Scientist: What surface does this antibody Fv cover on its target, a putative signal transduction protein with CBS domains from Catenulispora?

The target: MVTVRDVMTEAPKSVLESDNLVHVARVMRDEDVGCVPVVDDTGRLVGMLTDRDLVVEAMAASDDPTLRQAGELMRGDIHSVDADAPVTHVVETMGRQRVRRLPVVAAGKLVGVVGVADLAKNLPTAAVGELMALISKSGHKDKLP

The starting design: VH: QVQLQESGPGLVKPSETLSLTCTVSGFSVSSYYLHWVRQAPGKGLEWLGVIDHNGKSNYNTPFTSRLTISVDTSKNQFSLKLSSVTAADTAVYYCARELIGYLDHWGQGTLVTVSS VL: EIVLTQSPDFQSVTPKEKVTITCRASQSVDTILHWYQQKPDQSPKLLIKHASTLLSGIPSRFSGSGSGTDFTLTINSLEAEDAATYYCQQYELLLFTFGQGTKLEIK

The predicted pose of the binder on its target:
Amino acid sequence: MVTVRDVMTEAPKSVLESDNLVHVARVMRDEDVGCVPVVDDTGRLVGMLTDRDLVVEAMAASDDPTLRQAGELMRGDIHSVDADAPVTHVVETMGRQRVRRLPVVAAGKLVGVVGVADLAKNLPTAAVGELMALISKSGHKDKLP
Amino acid sequence: QVQLQESGPGLVKPSETLSLTCTVSGFSVSSYYLHWVRQAPGKGLEWLGVIDHNGKSNYNTPFTSRLTISVDTSKNQFSLKLSSVTAADTAVYYCARELIGYLDHWGQGTLVTVSS
Amino acid sequence: EIVLTQSPDFQSVTPKEKVTITCRASQSVDTILHWYQQKPDQSPKLLIKHASTLLSGIPSRFSGSGSGTDFTLTINSLEAEDAATYYCQQYELLLFTFGQGTKLEIK
């Protein structure tokens, strides 16, 4: 059986709570990702930010992105998975939370990110099919990522 | 129709190897996680192990030294071998398929009695 | 290892009454808990996945609730065909485990 640690992308790019939104946007562009984890000074996962957050919560509010910080904008009610959990728990969490990527933690510290592509490589086709069905059920763009 | 069917000897002597085959139809063994579960007469369900589409298996702790689960994709079958059996291994043996953490289809079960 | 403890072990019940069965996990399993029904001389049948989601074809008198460590299966108006043994099941830490079962009989 396969754990989340076995399939995750290790050493994900993240931002600090104190990074401004310009830096956040540059990480998103440079890594070609729509969301980034936010960590504290010790590497603990404290939040998530998406490109939608930058547009809807910051740009629409006329915030100055050079002054506004990731910690001020981030979502603190984050859903993560433990690195030692079975990979099938990722499928359930992605379906329930309607997300395609989840941060992976060990003892609260960010250690990886797992996405649908990681699962598709390592799960039987029926399990991937069920995951896609769960994610697609409520495909509203207001549910991130 | 999704179906799973256990087959094998109903009587096995102590110390010998219990061997069962699950023949499936309506799906491919390579598309699901595949499980063996047993139930001693009058008792609850006991998980034995699982095998994935790559032939990698994981066994419940008490069985790691005695249990082998294997898959034959060309015959659309998977199998169980439990070595060194005793009377405590008398049970109904079920094969089942897993989707995402749950067993959505089960075989009918086959009783295996361990007796001299 | 996560232990699932069901309550009660056995209950004699009257048709049309409400029946509640509980399952307690030794550690949190979030909502990743499933319920099976096993009628006499039959194989188990999945009733509820992910604590509360009914499988297609399962009568609406069945419902499930709970998260974390405490879970409940409810039969709102028991019918004679519901006489069976019920099991909860989880898959955490690479192990499938079942509760010990709850047997319902009709008075």
């Amino acid at each position: 059986m396969v754990t989340v640690r076995d399939v995750m992308t290790e050493a994900p790019k993240s931002v600090l709570e104190s990074d401004n939104l310009v830096h956040v946007a540059r990480v998103m562009r440079d890594e070609d990702v729509g969301c980034v984890p936010v960590v504290d000074d010790t590497g603990r996962l404290v939040g998530m930010l998406t490109d939608r957050d930058l547009v809807v919560e910051a740009m629409a509010a006329s915030d100055d992105p050079t002054l506004r910080q990731a910690g001020e904008l981030m979502r603190g009610d984050i859903h993560s998975v433990d690195a030692d959990a079975p990979v099938t728990h990722v499928v359930e969490t992605m379906g329930r939370q309607r997300v395609r990527r989840l941060p992976v933690v060990a003892a609260g510290k960010l250690v990886g990110v797992v996405g649908v592509a990681d699962l598709a490589k390592n799960l039987p086709t029926a399990a991937v099919g069920e995951l896609m069905a769960l994610i697609s059920k409520s495909g509203h763009k207001d549910k991130l990522p | 129709q999704v179906q799973l069917q256990e087959s094998g000897p109903g009587l096995v002597k102590p110390s010998e190897t219990l061997s069962l085959t699950c023949t499936v139809s309506g799906f491919s063994v390579s598309s699901y996680y595949l499980h063996w579960v047993r139930q001693a007469p009058g008792k609850g369900l006991e998980w034995l192990g699982v095998i994935d589409h790559n032939g990698k298996s994981n066994y419940n702790t008490p069985f790691t030294s005695r249990l082998t689960i294997s898959v034959d994709t060309s015959k659309n079958q998977f199998s169980l071998k439990l070595s060194s059996v005793t009377a405590a291994d008398t049970a109904v043996y079920y094969c089942a398929r897993e989707l995402i953490g749950y067993l959505d289809h089960w075989g009918q079960g086959t009783l295996v009695t361990v007796s001299s | 290892e996560i232990v699932l403890t069901q309550s009660p072990d056995f209950q004699s019940v009257t048709p049309k009454e409400k029946v509640t069965i509980t399952c307690r996990a030794s550690q949190s399993v979030d909502t990743i808990l499933h319920w099976y029904q096993q009628k006499p001389d039959q194989s188990p049948k999945l009733l509820i996945k992910h604590a509360s989601t009914l499988l297609s074809g399962i009568p609406s008198r069945f419902s499930g609730s709970g998260s974390g460590t405490d879970f409940t299966l409810t039969i709102n108006s028991l019918e004679a065909e519901d006489a069976a043994t019920y099991y909860c099941q989880q898959y955490e830490l690479l192990l499938f485990t079942f509760g010990q079962g709850t047997k319902l009989e009709i008075k």

Colleague: It covers the target's N-terminus and two largely helical stretches, P86 to E92 and L123 to E130. Numbering is sequential along each chain. All structures and binding effects here are computed, not measured.

Scientist: Each step is compared with the parent, the best design so far. What does heavy-chain S57W do?

Colleague: S57, in CDR-H2, only grazes target M1. The edit is strongly disfavored by the calculation. No reliable complex emerges; perhaps tryptophan is too bulky here.

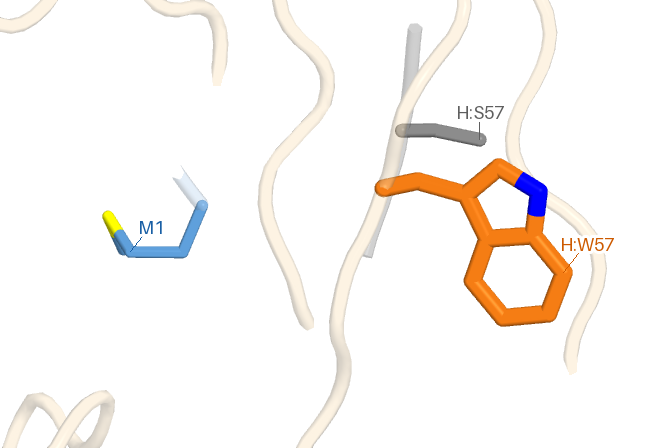
Heavy-chain S57W near target M1, with the old side chain gray, the new one orange and target residues blue. Only one of the repeated predictions is pictured each time, with dashes for its possible hydrogen bonds; only those that persist from model to model count as bonds in the text.

Scientist: And heavy-chain Y32M?

Colleague: Y32, in CDR-H1, rests against target A126. The variant is predicted to bind far worse. Its placement is uncertain, but flexible methionine may replace a flat ring poorly.

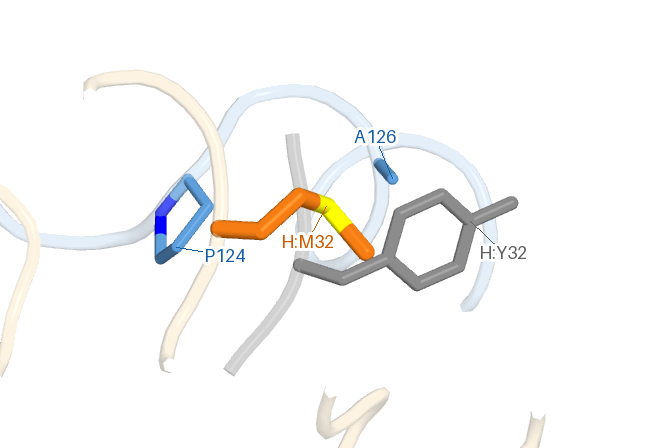
Heavy-chain Y32M with target P124 and A126.

Scientist: What about heavy-chain S31Y with Y33M?

Colleague: S31 hydrogen-bonds to target T125 and, backbone to backbone, A126. Y33 lies against target M1, T88, L123 and P124. The predicted effect is strongly negative, with no dependable structure. Losing that broad aromatic contact could explain it, though either edit may be responsible.

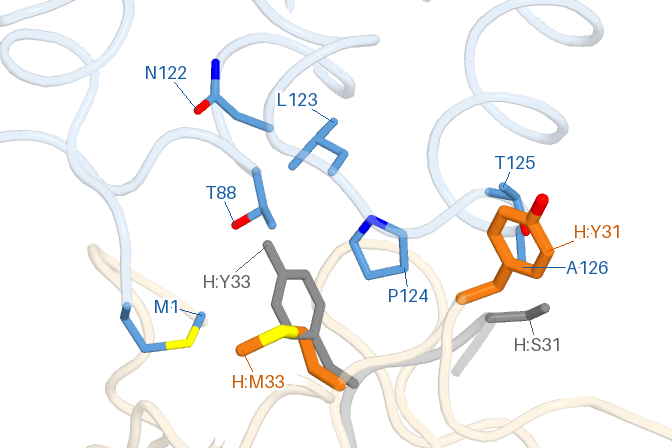
Heavy-chain S31Y and Y33M, overlaid on the parent's pose, with target M1, T88 and N122 through A126.

Scientist: In CDR-H3, heavy-chain L99N with I100V?

Colleague: L99 touches target A126 and E130, and I100 touches target V91, A127 and E130. The pair is expected to hurt badly. The new contacts are unclear, but both edits remove nonpolar surface that probably suits these helices.

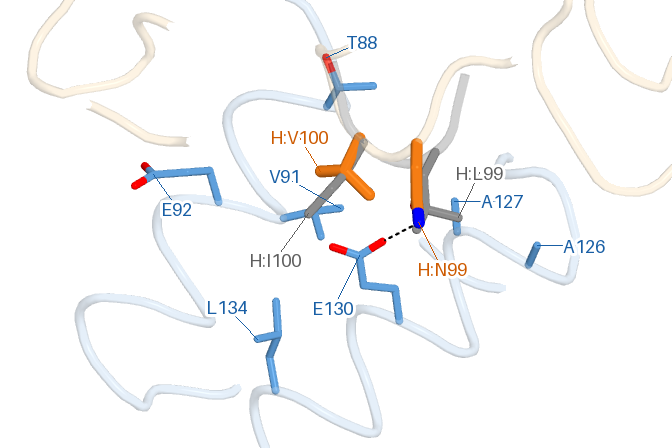
Heavy-chain L99N and I100V with target residues including V91, A126, A127 and E130.

Scientist: Heavy-chain Y33R with light-chain H50I?

Colleague: Y33 spans target M1, T88, L123 and P124, while H50, in CDR-L2, meets target E92. This step is predicted to be very harmful and yields no trustworthy pose. Arginine's charge may suit that mostly nonpolar patch poorly, but the edits aren't separated.

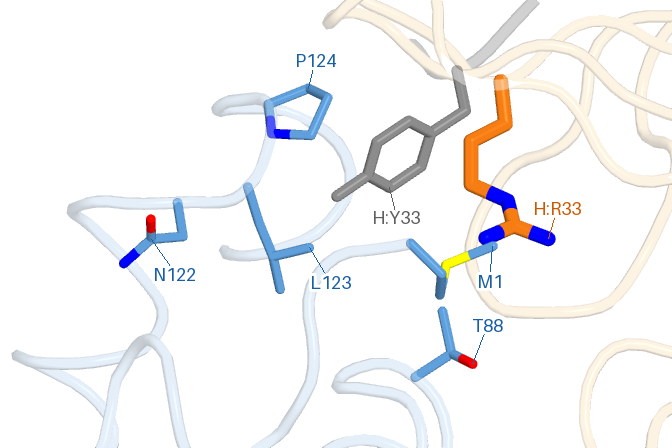
Heavy-chain Y33R with target M1, T88, N122, L123 and P124.

Scientist: Heavy-chain S57L with light-chain Y91G?

Colleague: S57 skims target M1. Y91, in CDR-L3, leans on target P86, and its backbone hydrogen-bonds to target H89. The calculation strongly disfavors the pair and cannot place it reliably. Glycine might loosen the loop, or leucine might crowd its neighbors.

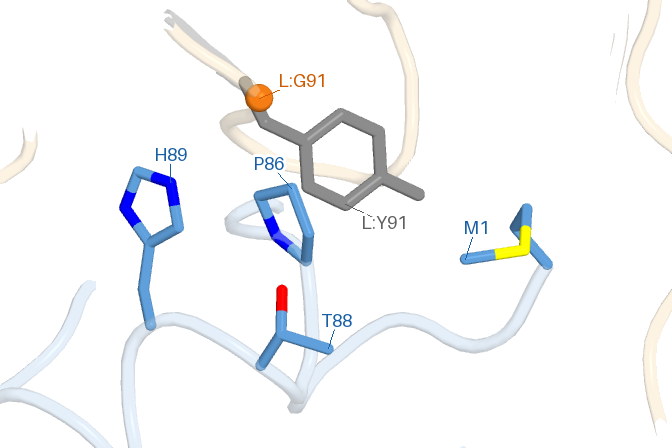
Light-chain Y91G, overlaid on the parent's pose, with target M1, P86, T88 and H89.

Scientist: Heavy-chain H53Q with light-chain L93S?

Colleague: H53, in CDR-H2, contacts target L123 and P124; L93, in CDR-L3, brushes target P86. The variant is predicted to bind better and becomes the parent. Q53 keeps the P124 contact and S93 still brushes P86, so the contacts don't explain the gain.

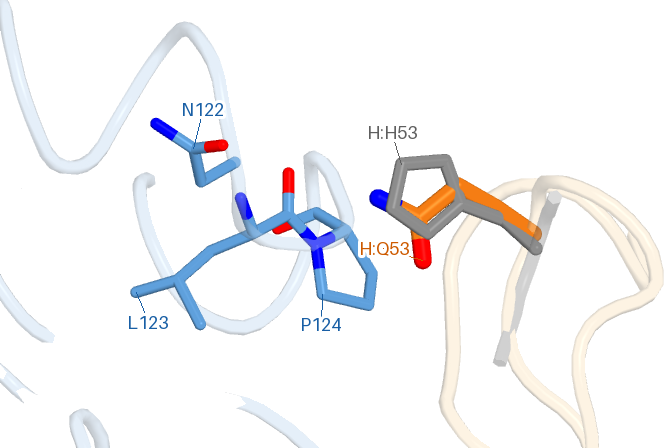
Heavy-chain H53Q with target N122, L123 and P124.

Scientist: Heavy-chain Q53M with light-chain Y91H?

Colleague: Q53 sits against target P124. In this parent, Y91 touches target T88 and hydrogen-bonds to target M1's backbone. The predicted effect is sharply negative. The geometry is unresolved, though histidine may fall short of tyrosine's reach, and methionine lacks glutamine's polar amide.

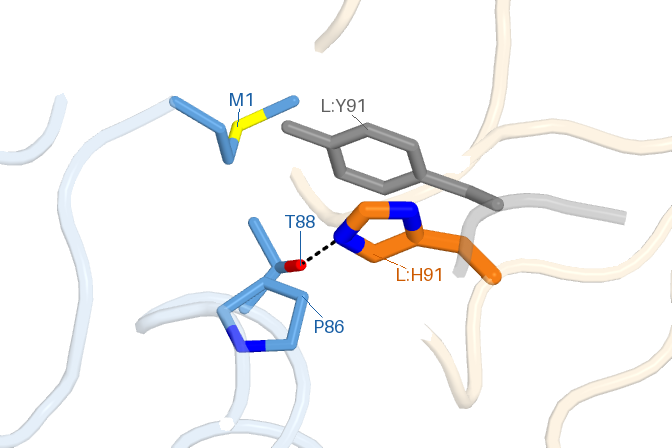
Light-chain Y91H with target M1, P86 and T88.

Scientist: How does heavy-chain L99F fare?

Colleague: L99 still contacts target A126 and E130. Phenylalanine is expected to hurt greatly. Without a credible pose, I can only infer that shape matters here as well as hydrophobicity.

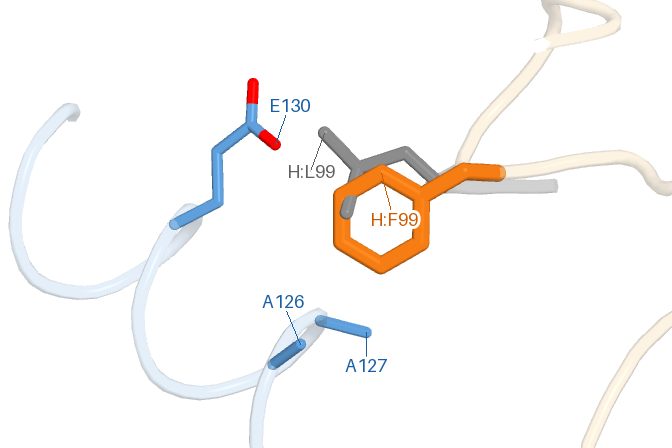
Heavy-chain L99F with target A126, A127 and E130.

Scientist: And light-chain L94V?

Colleague: L94, in CDR-L3, presses against target M1. The variant is predicted to bind worse. Valine still touches M1, and hydrogen bonds appear from light-chain H50 to target E92 and from light-chain S93 to target D84's backbone. These contacts don't explain the loss; shorter valine may fit less snugly.

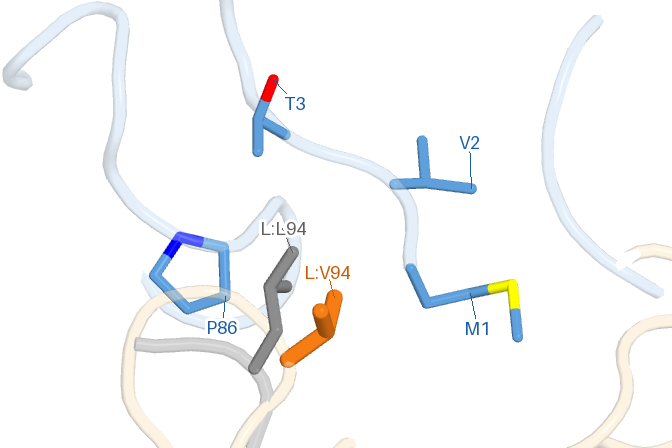
Light-chain L94V with target M1, V2, T3 and P86.

Scientist: What about light-chain I32H?

Colleague: I32, in CDR-L1, lies against target H89 and E92. The edit is favored by the calculation and carried forward. Histidine keeps both contacts and adds a hydrogen bond to H89, a likely reason. Elsewhere, heavy-chain Q53 gains a hydrogen bond to target N122's backbone, and heavy-chain I100 loses target A127. Light-chain Y91 now touches target H89, which light-chain E92 bonds through its backbone instead of its side chain.

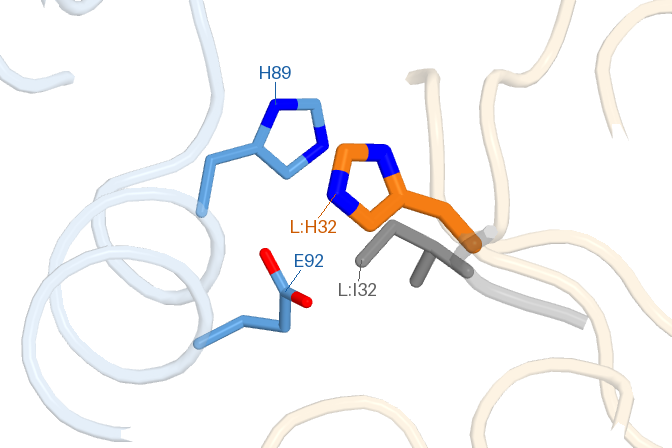
Light-chain I32H with target H89 and E92.

Scientist: Heavy-chain Y32I with Q53Y?

Colleague: Y32 touches target A126, while Q53 bonds to target N122's backbone and touches P124. Together the edits are predicted to be very harmful, leaving no reliable arrangement. Losing the ring at 32, the amide at 53, or both could account for it.

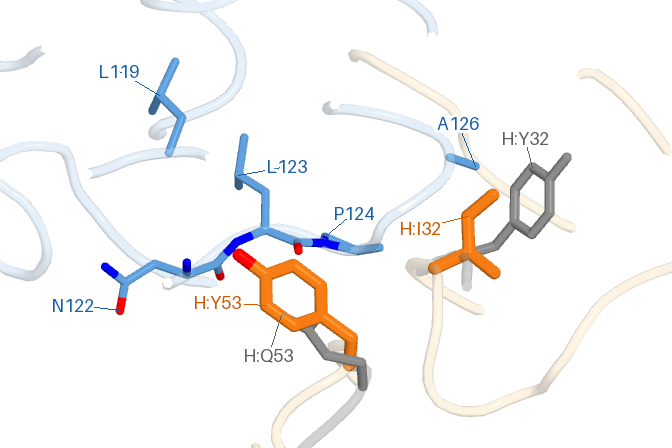
Heavy-chain Y32I and Q53Y, overlaid on the parent's pose, with target L119, N122, L123, P124 and A126.

Scientist: Heavy-chain S31A with light-chain T31N?

Colleague: S31 hydrogen-bonds to target T125 and A126; T31, in CDR-L1, scarcely reaches target E92. The pair is expected to help, and both join the parent. A31 loses the T125 bond but keeps the backbone bond with A126. N31 hydrogen-bonds to target E92, which light-chain H32 no longer rests against. The new bond may outweigh the losses, though neither edit is isolated.

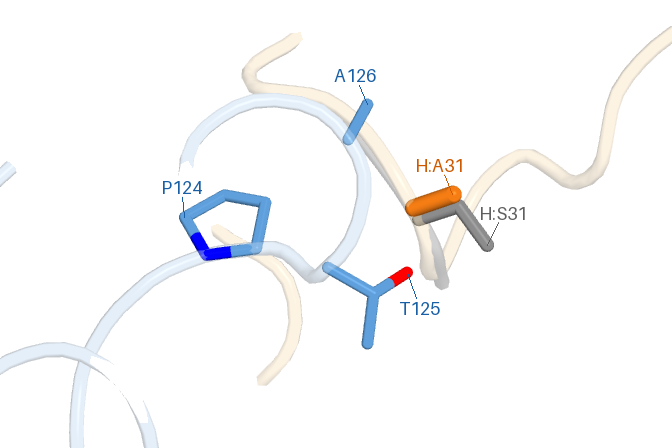
Heavy-chain S31A with target P124, T125 and A126.

Scientist: Heavy-chain Q53D with light-chain Y91T?

Colleague: Q53 now bonds to the backbones of target N122 and L123 and touches P124. Y91 rests on target T88 and H89, its backbone bonding to H89. The variant is predicted to bind far worse. D53 retains only P124 and T91 only the backbone bond, although light-chain H32 regains target E92. Aspartate cannot donate hydrogen bonds as glutamine does, and threonine lacks the ring; either may matter.

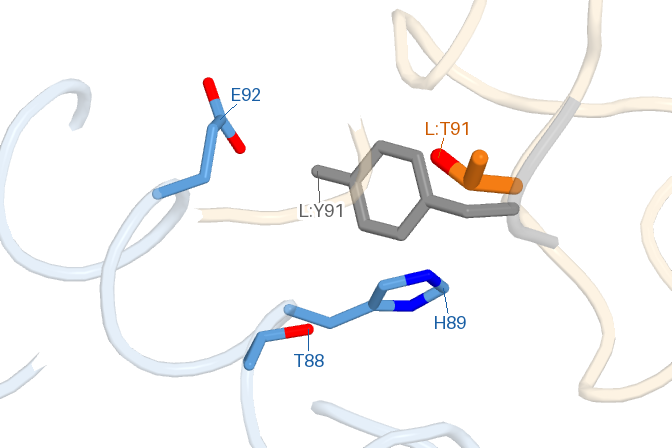
Light-chain Y91T with target T88, H89 and E92.

Scientist: Which design ranks highest overall?

Colleague: The one carrying heavy-chain S31A and H53Q with light-chain T31N, I32H and L93S. Its modelled interface is confident, and it is predicted to bind far better than the start.

Its sequence: VH: QVQLQESGPGLVKPSETLSLTCTVSGFSVSAYYLHWVRQAPGKGLEWLGVIDQNGKSNYNTPFTSRLTISVDTSKNQFSLKLSSVTAADTAVYYCARELIGYLDHWGQGTLVTVSS VL: EIVLTQSPDFQSVTPKEKVTITCRASQSVDNHLHWYQQKPDQSPKLLIKHASTLLSGIPSRFSGSGSGTDFTLTINSLEAEDAATYYCQQYESLLFTFGQGTKLEIK

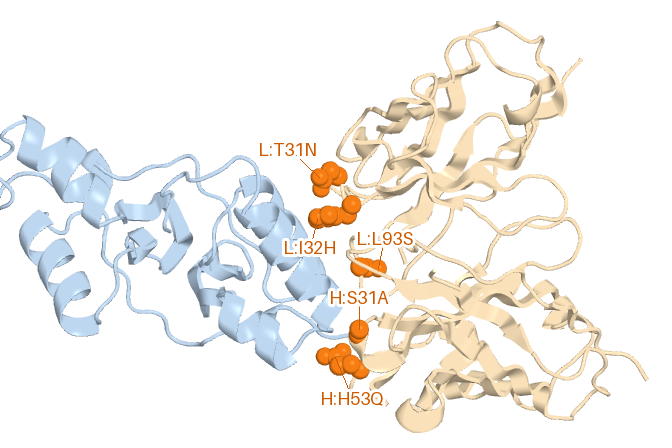
The whole final complex, with the target pale blue, the binder pale orange and side chains that differ from the start as orange spheres.

Scientist: So what does this target want from a binder?

Colleague: The predictions favor hydrogen-bonding side chains around an aromatic and aliphatic core. The polar partners are heavy-chain Q53 for the target backbone at N122 and L123, light-chain H32 for target H89, and light-chain N31 for target E92. Only H32 is supported by a single edit. At heavy-chain 31, alanine suffices for the backbone bond.

In the core, they favor tyrosines at heavy-chain 32 and 33 and light-chain 91, covering target M1, T88, H89, P124 and A126. They also favor heavy-chain L99 and I100 against the target's helices, and light-chain L94 against target M1 and P86.

They argue against replacing those tyrosines, shortening the aliphatic side chains, adding bulk at heavy-chain 57 or 99, or giving up the amide at heavy-chain 53, though several of these warnings rest on paired edits.